Client: My target is a bacterial HEPN domain-containing protein: MQEHERWINVAKEDLKVAKCLLPEELFSSVTYHCQQSAEKSLKGYLAFKKHEIIKTHDLTKLVGLCKFFDREFESIFSLAEQLNPFATRFRYPTEFDIPTQEDCEFAIKQSEKIMKFVLKKILETETSQMDIF

My starting minibinder is: SRRARRRLLERMARRFYRAARRFIRRHGVDGSDDQWDGLEDALQFNVDNDDDPDQTDDEVFEDNVDFAYYFLAANGYEFSYDDMYDDLEELYGQ

Predicted starting complex, target first:
């Protein structure tokens, strides 16, 4: 199993966990795992490009790094920006805002879009490198 | 203030960009002016999207190294991250 496939697999697990926790109304955990899924999806893309993976939770930074390889990552910048607060803002007991069910449903959809975008880009690159049938 | 913080980050990005160009010349990396505009724009993007007022100067420097590392990797130049970090830190301090 290649390294990028490992990142994508754990990203899929985070998204599955988020979906399982939504009916339990564990909303802070749902949004956290949505952010983690998006983070690991983007790190999967960077691993696919065969470069060292930096330690960061900042999704907009990760999108910015991916844009060096493919400018179409700009199209997911707003998705990353909307998920970025969920890494920290809702995880600690002293936070004043908690996520709503609507926030969670939105976060799940945004995380799914980011993962699908990354998978599409990996597939497009692999097809192009095969010089093509 | 936010305006003072933004000016500080802009000064750090300009200083870093100069260090990065010296690093690039030191290692014989050939690039067009348009490619270097791409790195400068990425460093300014990081300034424009600063959302952590408690981020230290060292953490800002590390972010800028990360951008330079991936910029060079995308242009086909492979460096050891740690070696690049050390060289840029030296050049940045000059």
């Amino acid at each position: 199993m290649q390294e990028h496939e490992r990142w994508i697999n754990v990203a899929k697990e985070d998204l599955k966990v988020a979906k399982c926790l939504l009916p339990e109304e564990l909303f802070s955990s749902v949004t956290y795992h949505c952010q983690q899924s998006a983070e690991k999806s983007l790190k999967g893309y960077l691993a696919f490009k065969k470069h060292e993976i930096i330690k960061t939770h900042d999704l907009t930074k990760l999108v910015g790094l991916c844009k060096f390889f493919d400018r179409e990552f700009e199209s997911i910048f707003s998705l990353a920006e909307q998920l970025n607060p969920f890494a920290t803002r809702f995880r600690y007991p002293t936070e004043f805002d908690i996520p709503t069910q609507e926030d969670c449903e939105f976060a799940i959809k945004q995380s799914e879009k980011i993962m699908k975008f990354v998978l599409k880009k990996i597939l497009e690159t692999e097809t192009s490198q095969m010089d093509i049938f | 203030s936010r305006r003072a913080r933004r000016r500080l980050l802009e000064r750090m990005a300009r200083r870093f960009y100069r260090a990065a160009r010296r690093f690039i010349r030191r290692h014989g990396v050939d690039g067009s002016d348009d490619q270097w505009d791409g790195l400068e724009d990425a460093l300014q993007f990081n300034v424009d999207n600063d959302d952590d007022p408690d981020q230290t100067d060292d953490e800002v420097f590390e972010d800028n190294v990360d951008f330079a590392y991936y910029f060079l990797a995308a242009n086909g130049y492979e460096f050891s991250y740690d070696d690049m970090y050390d060289d840029l830190e030296e050049l940045y301090g000059q």

Where do they meet?

Consultant: Mainly, binder helices 2 and 3 cover a hydrophobic patch formed by target Leu46, Leu65, Phe68, Phe69 and Phe77. Target Lys61 and a loop running from Lys50 to Asp58 border it. Every structure and outcome here comes from computation, not measurement.

Client: Relative to the start, would N46L be expected to raise or lower binding?

Consultant: Binder Asn46, in helix 2, has no consistent target contact. The mutation is expected to raise binding greatly, and this variant becomes the baseline. Leu46 rests against target Lys61, probably suiting the lysine's hydrocarbon stem better than a polar amide does. Binder Phe45 also reaches target Thr60, and binder Phe67 target Gly64, though binder Asp66 loses its salt bridge to Lys61.

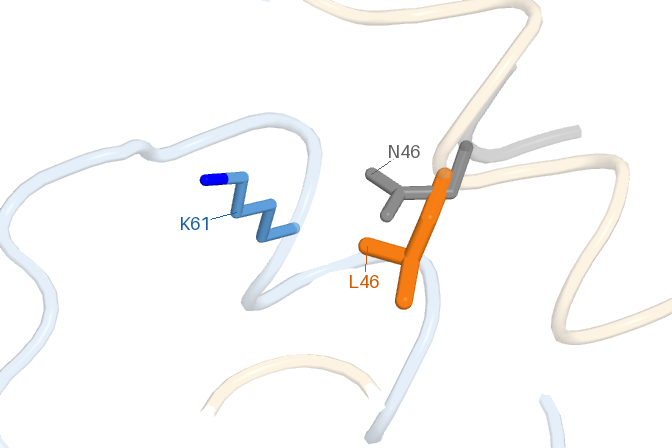
N46L beside target Lys61, with the old side chain gray, the new one orange and the target blue. Dashes in these pictures mark polar contacts in a single prediction; the text counts only contacts that most of the models share.

Client: What consequence do you predict for Y69E?

Consultant: Binder Tyr69, in helix 3, has no stable partner in this baseline. Engagement is probably much weaker, so tyrosine stays. The variant cannot be placed reliably on the target, leaving no contacts to explain the loss.

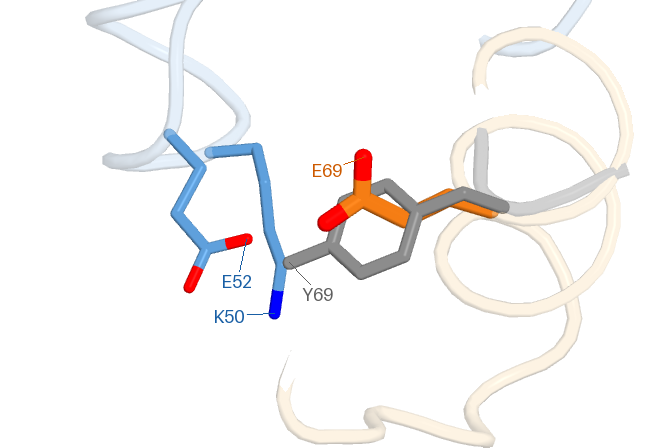
Y69E laid onto the earlier design's pose, with target Lys50 and Glu52.

Client: Is Q55M predicted to strengthen or weaken binding?

Consultant: Gln55, in a binder loop, only grazes target Lys61. Predicted binding stays about the same, so the baseline stands. Methionine also just brushes Lys61, perhaps too peripherally to matter, while binder Tyr81 picks up target Glu52.

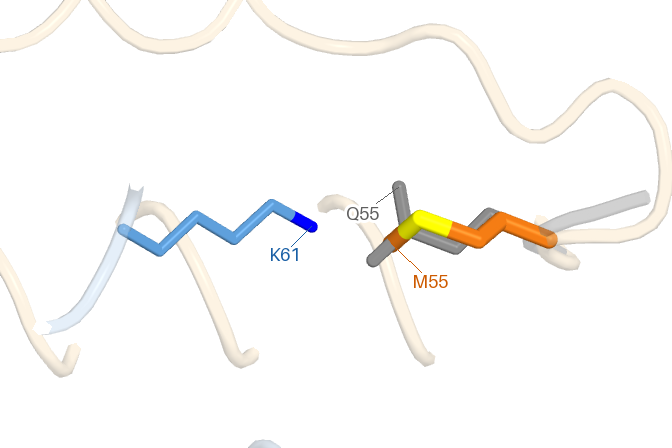
Q55M near target Lys61.

Client: Does A73Y strengthen predicted binding?

Consultant: Binder Ala73, in helix 3, scarcely reaches target Phe69. Predicted binding does strengthen, and the mutation joins the baseline. Tyr73 lies against target Lys50 and Phe69, so its ring probably fills space that alanine leaves empty. Binder Asn49 gains target Phe77, and binder Tyr70 gains target Ile53 while losing a hydrogen bond to the target's Glu52 backbone.

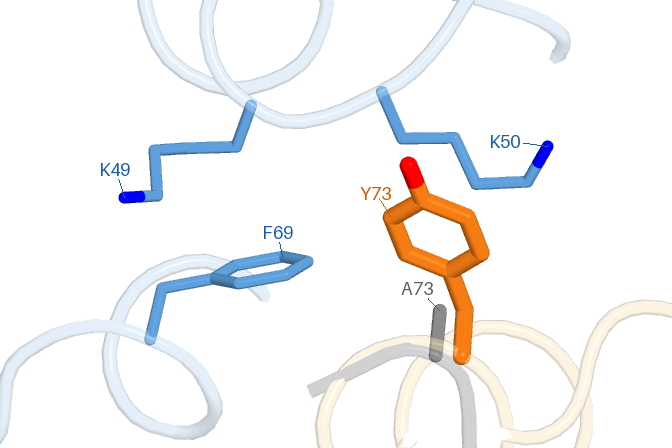
A73Y with target Lys49, Lys50 and Phe69.

Client: Is the F67V variant expected to be a stronger binder than the baseline?

Consultant: Binder Phe67, in helix 3, nestles among target Lys61, Gly64, Leu65 and Phe68. The variant is predicted to be far weaker and is dropped. It has no dependable bound arrangement. Valine is probably too short to fill the space over Gly64, and is less suited to a helix.

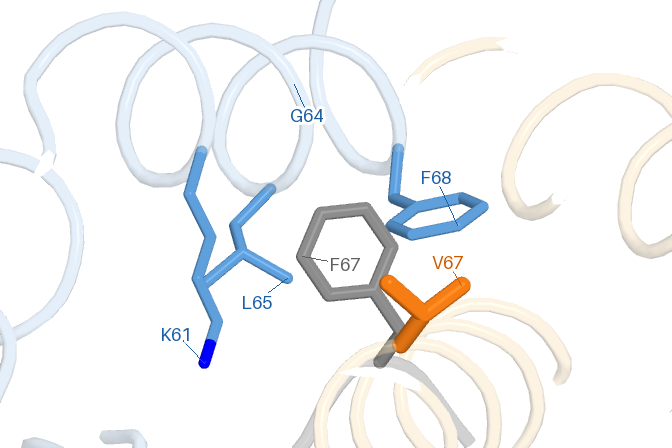
F67V with target Lys61, Gly64, Leu65 and Phe68.

Client: Any predicted binding benefit from D66I?

Consultant: Binder Asp66, in helix 3, skims target Leu65. Neither benefit nor harm is predicted, so aspartate stays. Isoleucine makes fuller contact with Leu65, but binder Tyr70 loses target Ile53, and the effects may offset each other.

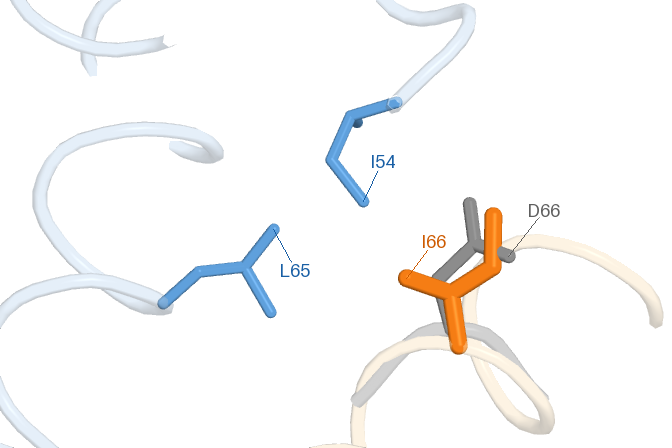
D66I beside target Ile54 and Leu65.

Client: Would N49H be expected to raise or lower binding?

Consultant: Binder Asn49, in helix 2, leans on target Phe77. Predicted binding is about the same, and the baseline holds. Histidine meets the same phenylalanine, so its ring apparently adds little.

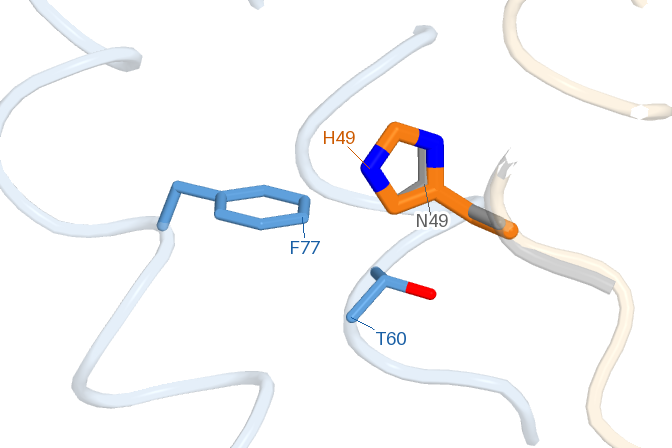
N49H with target Thr60 and Phe77.

Client: What would Y69Q be predicted to do to target engagement?

Consultant: Binder Tyr69 now lies against target Lys50 and Ile53, and hydrogen-bonds to that lysine. Engagement is probably weaker, so the mutation is set aside. Glutamine only brushes target Glu52. Binder Tyr70 and Tyr81 lose Ile53, although Tyr70 regains its hydrogen bond to the Glu52 backbone. Since glutamate also fares poorly, the aromatic ring may help seat the binder against this loop.

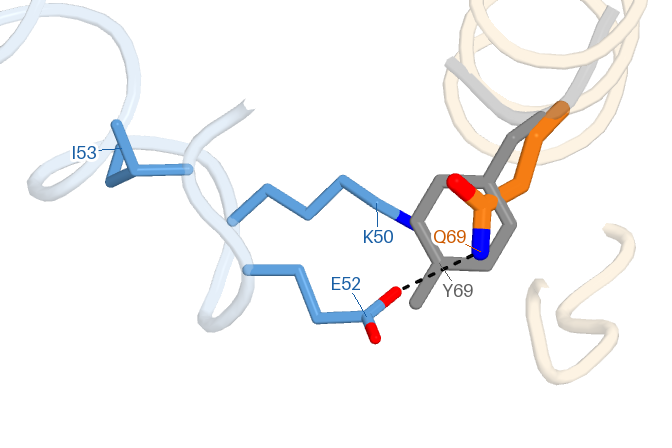
Y69Q with target Lys50, Glu52 and Ile53.

Client: Is the Q55K variant predicted to strengthen or weaken binding?

Consultant: Binder Gln55 still grazes target Lys61. Predicted binding hardly moves, so glutamine remains. The new lysine finds no lasting partner, again suggesting a peripheral position. Binder Tyr69 and Tyr70 gain hydrogen bonds to target Glu52, while they and binder Tyr81 lose target Ile53.

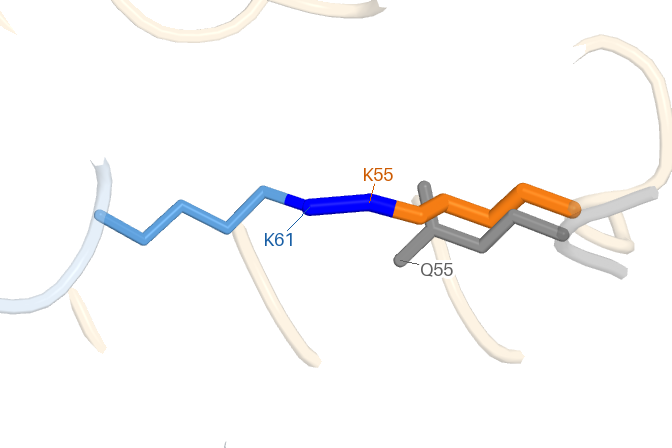
Q55K near target Lys61.

Client: Does G31F strengthen predicted binding?

Consultant: Gly31 sits in a binder loop without any regular target contact. Modelled binding is stronger, and the mutation enters the baseline. Phe31 has no regular target contact either, so the interface contacts don't explain the gain.

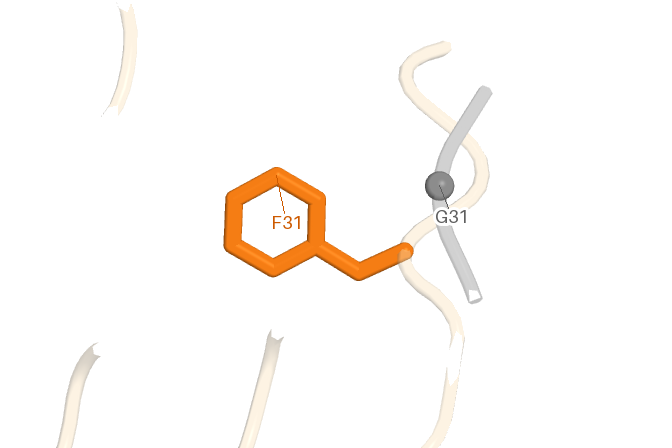
G31F, with no target residue close enough to be drawn.

Client: With Phe31 in place, is the D66I variant expected to be stronger than the baseline?

Consultant: Here binder Asp66 rests on target Ile54. The variant is predicted to be equivalent and isn't kept. Isoleucine retains Ile54 and adds target Leu65, while binder Tyr81 gains Ile54 and binder Tyr70 loses target Lys50. In both backgrounds, extra hydrophobic contact here seems to buy little.

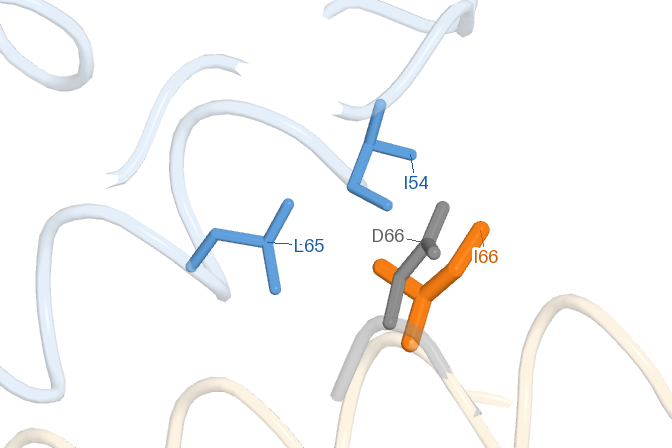
D66I in the Phe31 background, with target Ile54 and Leu65.

Client: Any predicted binding benefit from F67Y?

Consultant: Binder Phe67 still sits among target Lys61, Gly64, Leu65 and Phe68. No benefit or harm is expected, so phenylalanine stays. Tyrosine keeps those contacts and adds a hydrogen bond to the Lys61 backbone. Taken with the valine variant, this suggests that the ring matters and the hydroxyl is merely tolerated.

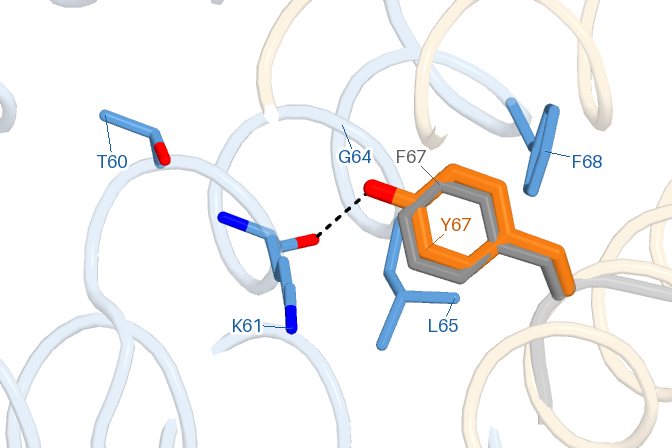
F67Y with target Thr60, Lys61, Gly64, Leu65 and Phe68.

Client: Relative to the present baseline, would N49H be expected to raise or lower binding?

Consultant: Binder Asn49 still touches target Phe77. Predicted binding is again about the same, and asparagine remains. Histidine preserves that contact without adding others, so either side chain seems adequate.

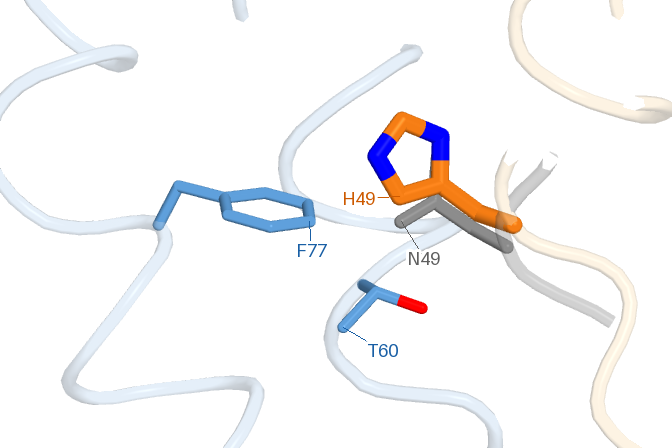
N49H in the Phe31 background, with target Thr60 and Phe77.

Client: What do you predict for engagement with L46M?

Consultant: Binder Leu46 lies along target Lys61. Engagement is probably weaker, so leucine stays. Methionine still meets Lys61, but binder Asp63 no longer presses against that lysine. Hydrophobicity alone appears insufficient, and leucine's compact, branched shape may fit better than a flexible chain.

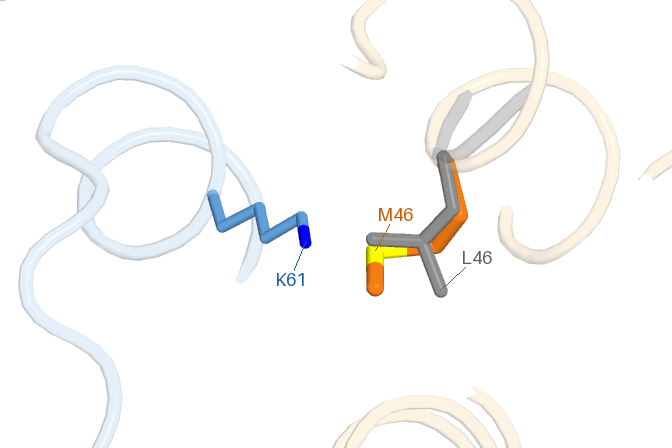
L46M beside target Lys61.

Client: Is L46P predicted to strengthen or weaken binding?

Consultant: It replaces the same leucine against target Lys61. It is predicted to weaken binding greatly and is discarded. Proline hardly reaches the lysine and, lacking a backbone amide hydrogen, probably disturbs helix 2. A new contact between binder Tyr81 and target Glu52 doesn't compensate.

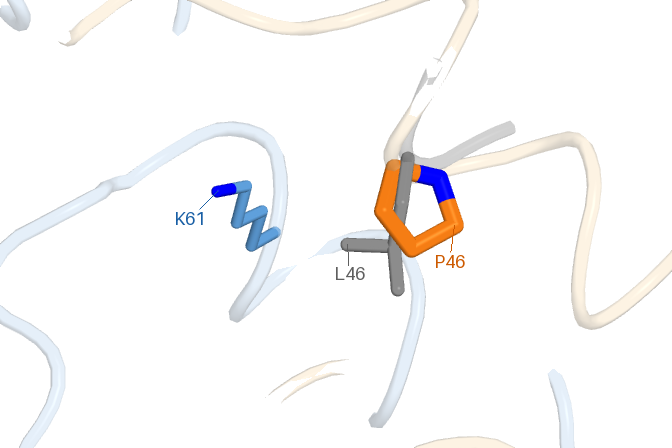
L46P beside target Lys61.

Client: Does E62V strengthen modelled binding?

Consultant: Binder Glu62, in helix 3, makes only glancing contact with target Lys55. Predicted binding stays about the same, so the baseline is unchanged. Valine has no persistent target partner, suggesting that the glutamate's attraction to Lys55 contributes little.

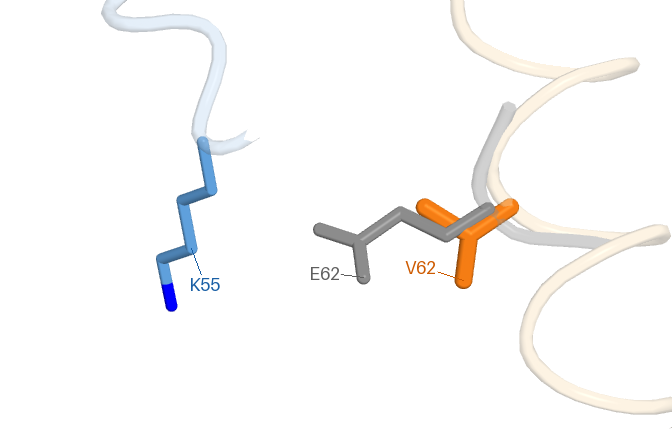
E62V near target Lys55.

Client: Which design ranks best overall?

Consultant: N46L+A73Y+G31F, which is predicted to bind far better than the start. Its sequence is: SRRARRRLLERMARRFYRAARRFIRRHGVDFSDDQWDGLEDALQFLVDNDDDPDQTDDEVFEDNVDFAYYFLYANGYEFSYDDMYDDLEELYGQ

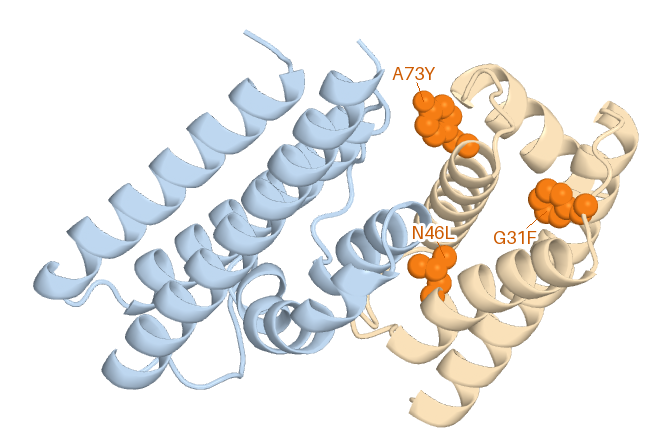
The whole final complex, with the target pale blue, the binder pale orange and the side chains of N46L+A73Y+G31F as orange spheres.

Client: What does this target want from a binder?

Consultant: The predictions favor an aromatic face on helix 3. Binder position 67 takes phenylalanine or tyrosine over target Gly64, Leu65 and Phe68. Binder Tyr70, Phe71 and Ala74 extend the hydrophobic cover, Tyr73 spans target Lys50 and Phe69, and binder Tyr69 meets the target loop at Lys50 and Glu52.

On helix 2, they favor leucine at 46 against target Lys61, next to binder Phe45 on target Phe77. Modelled salt bridges link binder Asp63 to target Lys61 and binder Glu78 to target Lys50, though no variant tests them. Binder Phe31 is favored for reasons that remain unclear.

The mutations tried at binder positions 49, 55, 62 and 66 make little predicted difference. The predictions argue against valine at 67, glutamate or glutamine at 69, and asparagine, methionine or proline at 46.